Interviewer: The target is ribosome modulation factor: MARDIKLGWDVESLNKAYRQGYMAAVMGMARERCPYRGEVVVAAWEAGWEDGEQALRQDAPGLSDRIA

The starting antibody Fv is: VH: EVQLVESGGGLVQPGGSLRLSCAASGFTFSSFDMNWVRQAPGKGLEWVGEIFPEFLDSTTHYAESVKGRFTISRDDSKNSLYLQMNSLKTEDTAVYYCARLQDSGVKFLLPGWNKSPWGQGTTVTVSS VL: DIVMTQTPLSLSVTPGQPASISCKSSQSLVSTNGKNLLNWVLQKPGQSPQRLIYEASKRDSGVPDRFSGSGSGTDFTLKISRVEAEDVGVYYCMQDLKPATFGQGTKLEIK

This is the structural model for those sequences.
């Protein structure tokens, strides 16, 4: 708990950044458009983005229908 | 038709405040970053700031010259973008444009997803 | 900030002749997907800016094919194969890899 604050992040904040990165990729945003600054939270967001991009490449049919 | 229309410009004294609005239509506003760009008389284009979609908590970033004085907000349900300008200075005198500068919010949208609309601009004059 | 540098800053062209504008960025504009996130924007006299070229070389819809963009990484060029009267205005390069930054602009005039 206290150590997370010292590093400028906590588990909830990193999980949120991951989910936002995932959704950003699904919505077609470039990886470089990460809204965060700070090495650790950016890494979490980018991890989510990579997973979202991979999900799109595997052709999620329900996602294509929602987007189209 | 993809369209952006600014409003709210006017004459204001130094230290004053002004709120600009931008009405968007013809595209899925909630999927895109939005930007304010300004142009001082006889000068080039200067980026003012950006705001991410509401699903990214409407996160904002600002040019150093306006940070702390300007606030960008959006209402995705109303397809609207706003610029609150406080503590105005004479160097803030410019035409202010709202713009969609980044392409794709969703790569599967119909043709035109890669448009980059700019509004007609609204003039802010900060003068004693 | 990514600094964008245009040359020349002013260009005077005889109608029907070609024009070329250079843009250099202080860092690579290549995205994770391998796209060059460089745009060319024209502001005609008395009008708001309008984008002509995106991803370094792709024309926006309705842009005449006499406009072409090229380049990659940090060096980019806009070419107009035959300048027409309606092409007058100020041309800006702009990057959208990071928060947007613009070149100084190149004013195109007809001799």
């Amino acid at each position: 708990m206290a150590r997370d604050i010292k590093l400028g992040w906590d588990v909830e904040s990193l999980n949120k950044a991951y989910r936002q990165g995932y959704m950003a990729a699904v919505m077609g945003m470039a990886r470089e458009r990460c809204p965060y600054r700070g090495e650790v939270v950016v890494a979490a967001w980018e991890a989510g983005w990579e997973d979202g991009e991979q999900a799109l490449r595997q052709d999620a049919p329900g996602l294509s229908d929602r987007i189209a | 038709e993809v369209q952006l229309v600014e409003s709210g410009g006017g004459l204001v004294q130094p230290g004053g405040s002004l709120r600009l609005s931008c009405a968007a239509s013809g595209f899925t506003f909630s999927s895109f970053d939005m930007n304010w760009v300004r142009q001082a008389p006889g000068k080039g284009l200067e980026w003012v700031g950006e705001i991410f979609p509401e699903f990214l908590d409407s996160t904002t970033h600002y040019a150093e010259s306006v940070k702390g004085r300007f606030t960008i907000s959006r209402d995705d349900s109303k397809n609207s973008l706003y610029l609150q300008m406080n503590s105005l200075k004479t160097e803030d005198t410019a035409v202010y444009y709202c713009a969609r500068l980044q392409d794709s919010g969703v790569k599967f949208l119909l043709p035109g997803w890669n448009k980059s609309p700019w509004g007609q601009g609204t003039t802010v004059t900060v003068s004693s | 900030d990514i600094v964008m540098t245009q040359t020349p800053l002013s260009l005077s062209v005889t109608p029907g002749q070609p024009a070329s504008i250079s843009c250099k960025s202080s860092q690579s504009l290549v995205s994770t997907n391998g796209k060059n996130l460089l745009n060319w924007v024209l502001q005609k006299p008395g009008q708001s800016p309008q984008r002509l070229i995106y991803e370094a070389s792709k024309r926006d819809s309705g842009v005449p094919d006499r406009f072409s963009g090229s380049g990659s990484g940090t060096d980019f060029t806009l070419k107009i194969s035959r300048v027409e009267a309606e092409d007058v205005g100020v041309y800006y390069c702009m990057q959208d890899l990071k928060p947007a930054t613009f070149g100084q602009g190149t004013k195109l005039e007809i001799k």

Designer: All structures and binding outcomes here are computed, not measured.

Interviewer: Numbering each chain sequentially, how does predicted affinity change with VH E50W, in CDR-H2?

Designer: It falls. VH Glu50 forms a salt bridge with target Arg33, while the tryptophan variant has no reliable pose. Trading the complementary charge for a bulky ring is the likely cost.

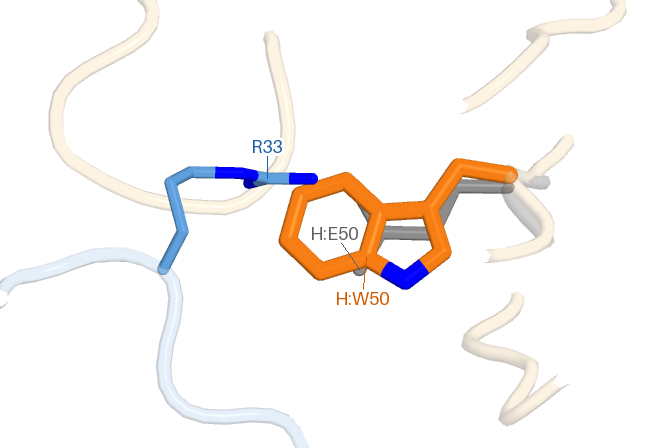
VH E50W overlaid on the parent pose beside target Arg33, with the old side chain gray, the new one orange and the target blue. The close-ups each come from a single predicted structure, whose polar contacts are dashed; the text follows the consensus of the predictions, so the two can differ.

Interviewer: Does VH D33Y, in CDR-H1, lose or gain affinity relative to the parent sequence?

Designer: It loses predicted affinity. VH Asp33 also makes a salt bridge to target Arg33, which neutral tyrosine cannot do. That may explain the loss, though the variant cannot be placed with confidence.

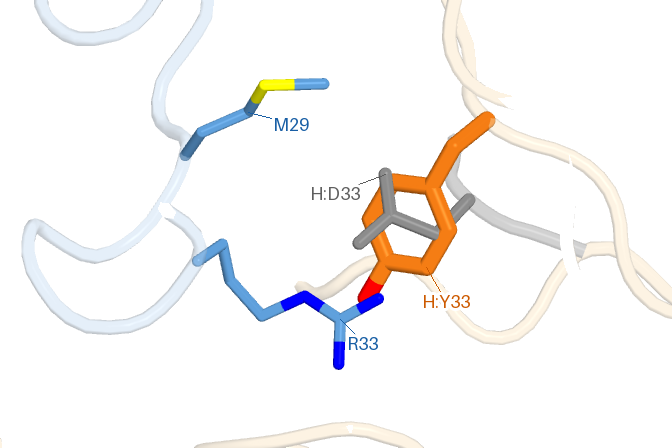
VH D33Y with target Met29 and Arg33.

Interviewer: True or false: VH E50Y strengthens binding.

Designer: False; predicted binding gets weaker, and no dependable pose emerges. Both aromatic replacements remove the acid that pairs with target Arg33, so I infer that charge matters here, although bulk could also contribute.

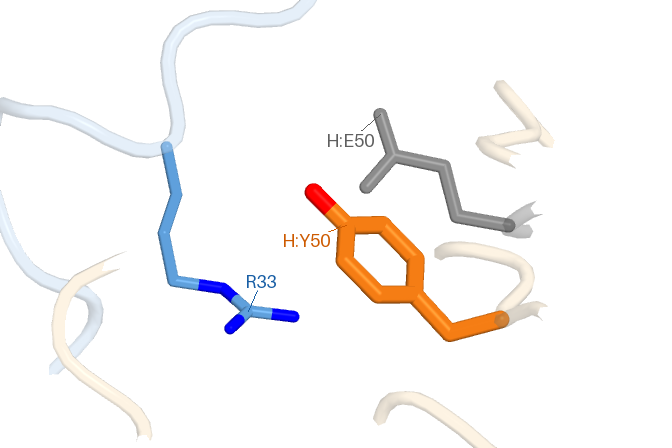
VH E50Y with target Arg33.

Interviewer: Is VH L56R, in CDR-H2, harmful or helpful?

Designer: Harmful, the prediction suggests. VH Leu56 rests against target Gln20 and Met29. The variant's placement is uncertain, but a long, charged side chain probably suits this partly nonpolar patch poorly.

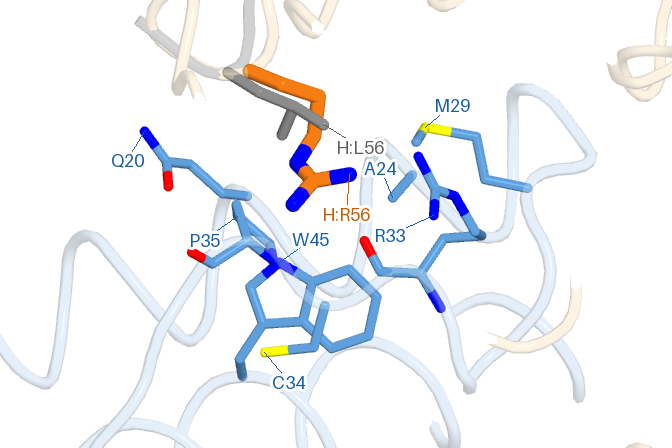
VH L56R overlaid on the parent pose, with target residues including Gln20, Met29 and Arg33.

Interviewer: Is binding lower or higher after VH Q102H, in CDR-H3?

Designer: Higher, as modelled, so the edit enters the parent sequence. Glutamine and histidine both lie against target Arg33, and the contacts alone don't explain the gain. A flat ring may fit better against arginine's planar end.

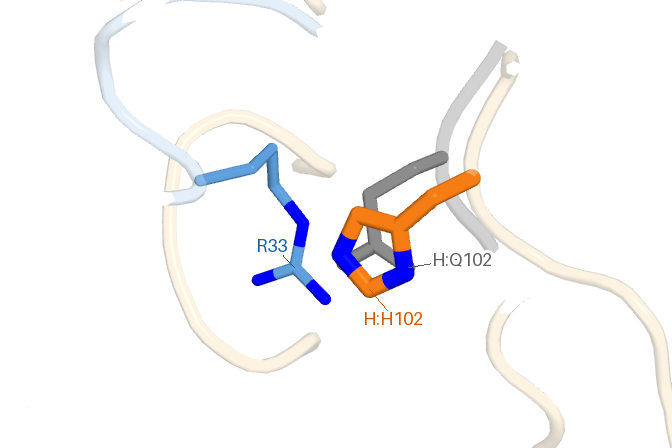
VH Q102H with target Arg33.

Interviewer: Describe the change in predicted affinity from VL T32E, in CDR-L1.

Designer: It holds steady, and threonine stays. VL Thr32 touches target Arg31 and hydrogen-bonds to target Glu32, partly through its backbone. Glutamate instead forms a salt bridge with Arg31, but sits near the like charge of target Glu46.

Elsewhere, VH Glu50 gains a salt bridge to target Arg37, VH Phe52 meets target Cys34, and VH Pro53 meets target Met29. Meanwhile VH Val106 leaves target Met27, and VL Leu97 leaves target Glu32. The gains and losses seem to cancel.

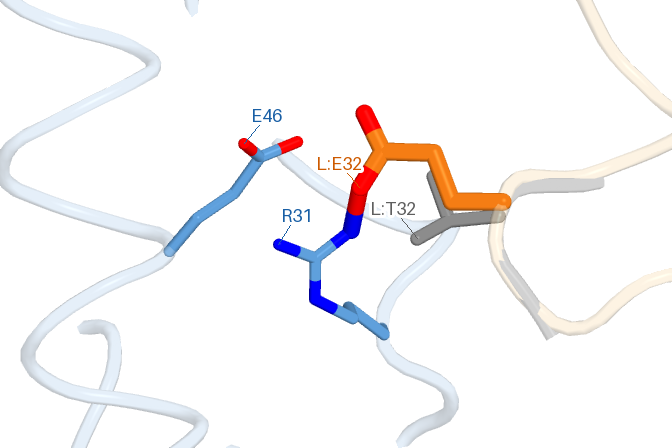
VL T32E with target Arg31 and Glu46, the parent overlaid on the variant's pose.

Interviewer: Does VH F108I, in CDR-H3, lose or gain affinity?

Designer: Neither gain nor loss is predicted, so phenylalanine remains. VH Phe108 touches target Leu63, whereas isoleucine makes no consistent contact with the target. That contact apparently contributes little.

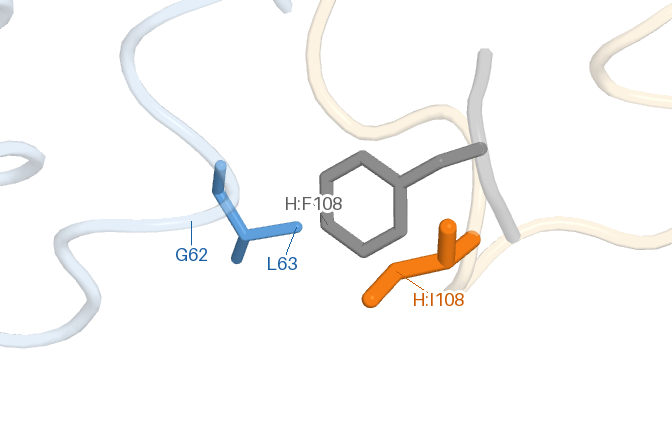
VH F108I with target Gly62 and Leu63.

Interviewer: True or false: VH F55G, in CDR-H2, strengthens binding.

Designer: False; computed binding weakens. The ring of VH Phe55 covers target Met23 and Met27, and the glycine variant finds no convincing pose. Glycine removes that hydrophobic cover and may also loosen the loop.

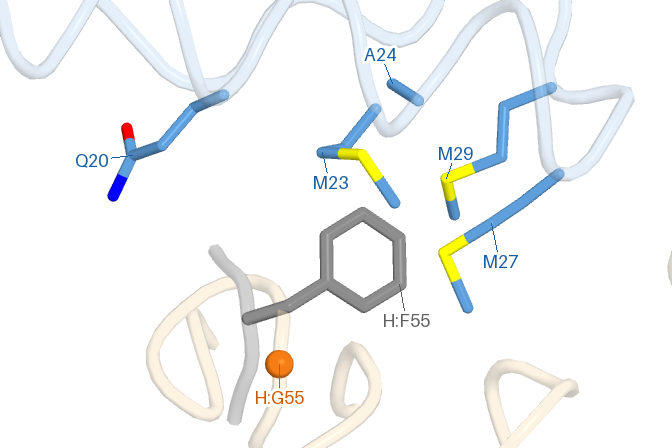
VH F55G with target Gln20, Met23, Ala24, Met27 and Met29.

Interviewer: Is VH H102V harmful or helpful?

Designer: Harmful to predicted binding, so histidine stays. Valine still touches target Arg33, as histidine does, so contact alone is not the explanation. Perhaps a short, branched side chain matches arginine less well than a small ring.

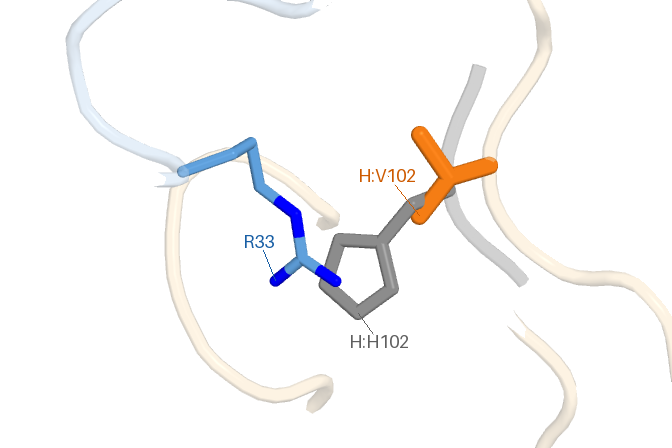
VH H102V with target Arg33.

Interviewer: Is binding lower or higher after VL T32I?

Designer: Lower, by prediction, with no trustworthy pose. Isoleucine keeps threonine's branching but lacks the hydroxyl that can bond to target Glu32. Glutamate offers a salt bridge in exchange for that loss, while isoleucine may offer nothing comparable.

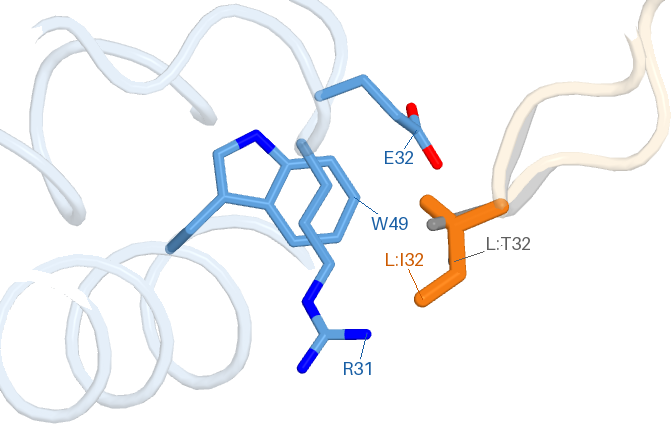
VL T32I overlaid on the parent pose, with target Arg31, Glu32 and Trp49.

Interviewer: What happens to predicted affinity with VL L97I, in CDR-L3?

Designer: It holds steady, and leucine is retained. VL Leu97 rests against target Glu32, which isoleucine only grazes. VL Ser31 picks up contact with that glutamate, possibly compensating, while VH Val106 shifts from target Met27 to Gly28.

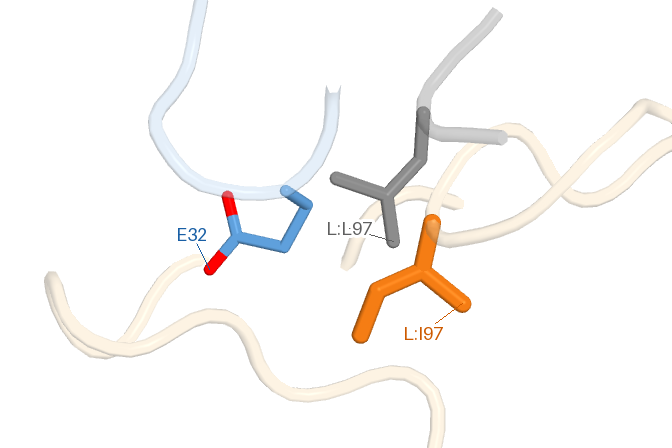
VL L97I with target Glu32.

Interviewer: Does VH D57Y, in CDR-H2, lose or gain affinity against the parent sequence?

Designer: It loses a great deal of predicted affinity. VH Asp57 makes a salt bridge with target Lys16 and a hydrogen bond to target Gln20. The variant has no reliable pose, but a large neutral ring is unlikely to reproduce that compact polar arrangement.

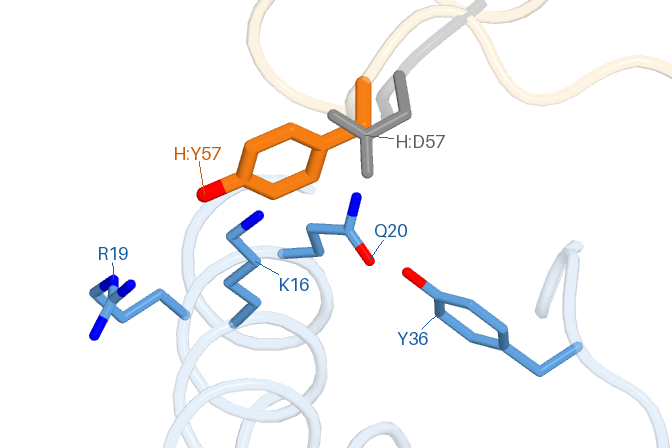
VH D57Y with target Lys16, Arg19, Gln20 and Tyr36.

Interviewer: True or false: VL N33Q, in CDR-L1, strengthens binding.

Designer: True, predicted binding improves, and the edit joins the parent sequence. Asparagine scarcely reaches target Trp49, while glutamine settles against it. The extra methylene probably supplies the reach while keeping the same amide chemistry.

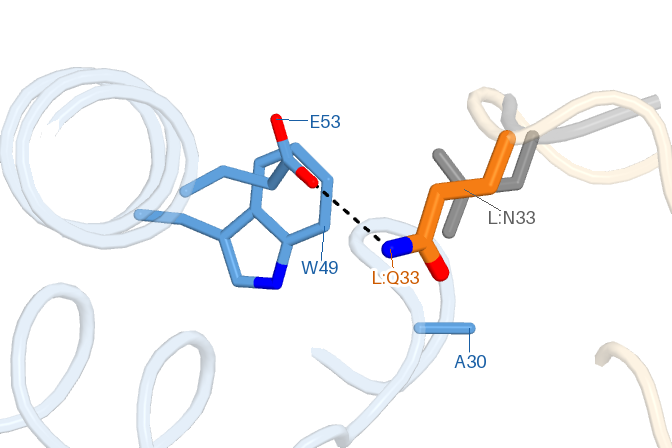
VL N33Q with target Ala30, Trp49 and Glu53.

Interviewer: Is VH F52L, in CDR-H2, harmful or helpful?

Designer: Harmful, as computed. VH Phe52 spans target Met29, Arg33 and Pro35, but leucine keeps only Pro35. The framework residue VH His61 also loses its hydrogen bond to the Pro35 backbone and its contact with target Arg37. A new backbone hydrogen bond between VH Gly105 and target Met27 apparently cannot make up for losing the broad aromatic face.

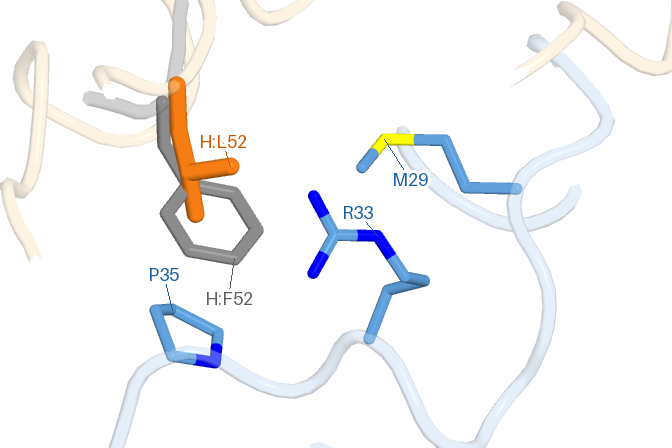
VH F52L with target Met29, Arg33 and Pro35.

Interviewer: Is binding lower or higher after VH H102W?

Designer: Lower, in the prediction. In the current parent sequence, VH His102 both touches and hydrogen-bonds to target Arg33. Tryptophan lies against target Met29 instead, and the backbone hydrogen bond between VH Gly105 and target Gly28 disappears. The larger ring seems to disturb how the loop sits.

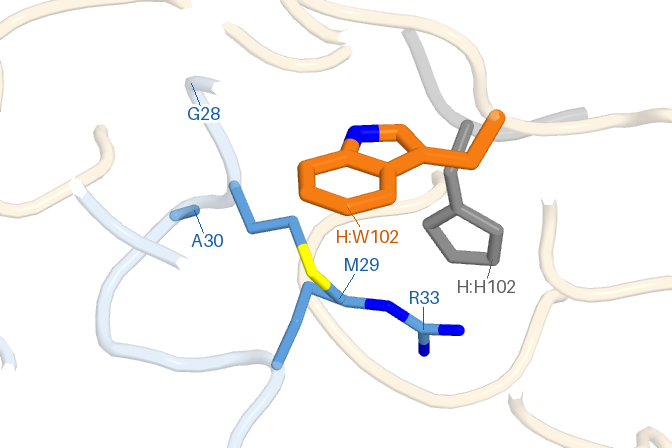
VH H102W with target Gly28, Met29, Ala30 and Arg33.

Interviewer: Describe the change in predicted affinity from VH V106L, in CDR-H3.

Designer: It is essentially unchanged, so valine stays. Both side chains contact target Met27, and leucine also reaches target Leu63 and Ile67. As with VH Phe108, touching that end of the target seems to count for little.

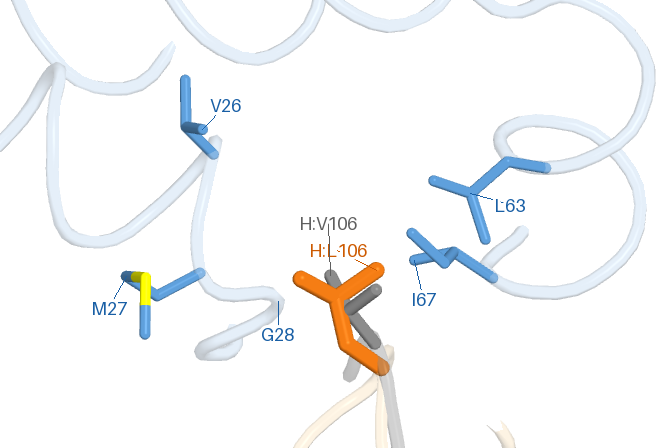
VH V106L with target Val26, Met27, Gly28, Leu63 and Ile67.

Interviewer: Does VH D33E lose or gain affinity?

Designer: It gains predicted affinity and is carried forward. Both acids form a salt bridge with target Arg33, so the type of contact doesn't account for the difference. Unlike tyrosine, glutamate preserves the charge, and its extra length may allow better geometry.

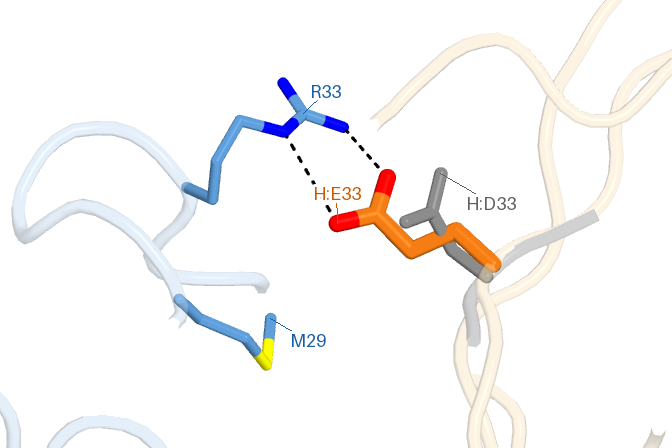
VH D33E with target Met29 and Arg33.

Interviewer: True or false: VL T32W strengthens binding.

Designer: True, modelled binding improves, and the edit is kept. In this parent sequence, VL Thr32 touches target Arg31 and Trp49 and hydrogen-bonds to target Glu32. Tryptophan keeps the first two contacts and the bond from its own backbone, and extends to target Glu50. The side-chain bond to Glu32 goes, as does a hydrogen bond between VH Asp57 and target Tyr36. The wide indole surface plausibly repays those losses in a way the smaller isoleucine cannot, though that variant has a different parent sequence.

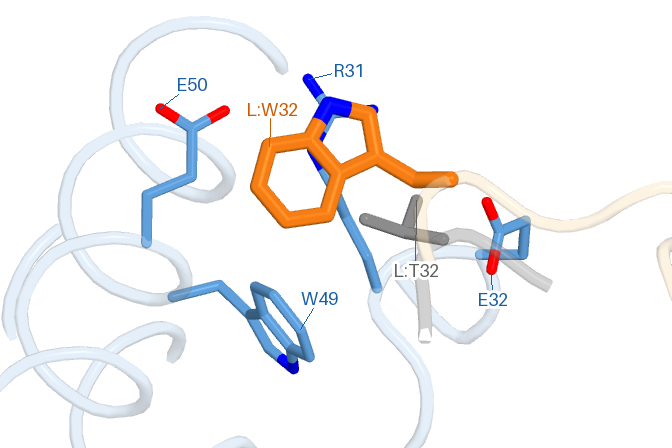
VL T32W with target Arg31, Glu32, Trp49 and Glu50.

Interviewer: Which design is best overall?

Designer: The one combining VH Q102H, VH D33E, VL N33Q and VL T32W. It is predicted to bind far better than the starting design, with moderate confidence in the modelled interface.

Its sequence is: VH: EVQLVESGGGLVQPGGSLRLSCAASGFTFSSFEMNWVRQAPGKGLEWVGEIFPEFLDSTTHYAESVKGRFTISRDDSKNSLYLQMNSLKTEDTAVYYCARLHDSGVKFLLPGWNKSPWGQGTTVTVSS VL: DIVMTQTPLSLSVTPGQPASISCKSSQSLVSWQGKNLLNWVLQKPGQSPQRLIYEASKRDSGVPDRFSGSGSGTDFTLKISRVEAEDVGVYYCMQDLKPATFGQGTKLEIK

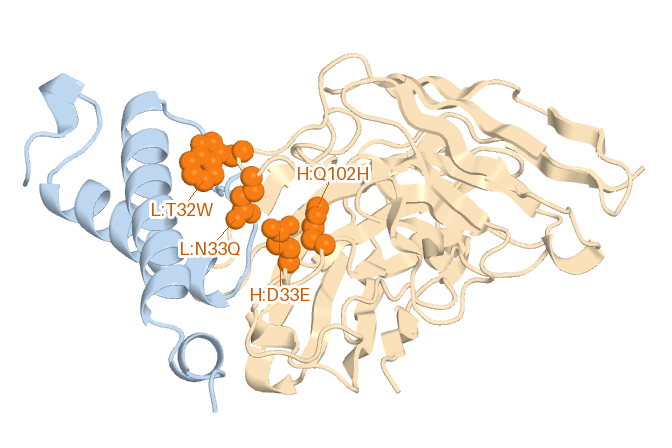
The whole final complex, with the target pale blue, the binder pale orange and the side chains that differ from the start as orange spheres.

Interviewer: What does this target want from a binder?

Designer: The predictions favor acids facing its basic residues. Target Arg33 pairs with VH Glu33 and Glu50, with the small polar ring of VH His102 alongside. Target Lys16 and Gln20 pair with VH Asp57, where tyrosine is especially costly.

They also favor hydrophobic cover for target Met23, Met27, Met29 and Pro35, supplied by aromatic VH Phe52 and Phe55 together with VH Leu56. Around target Trp49, they favor the breadth of VL Trp32 and the reach of VL Gln33.

They argue against replacing those VH acids with aromatics, shrinking VH Phe52 or Phe55, and placing arginine at VH 56, valine or tryptophan at VH 102, or isoleucine at VL 32. Extra contact with target Leu63 and Ile67 brings no predicted benefit. The favored binder keeps its charge pairs and hydrophobic cover while refining the fit around target Arg33 and Trp49.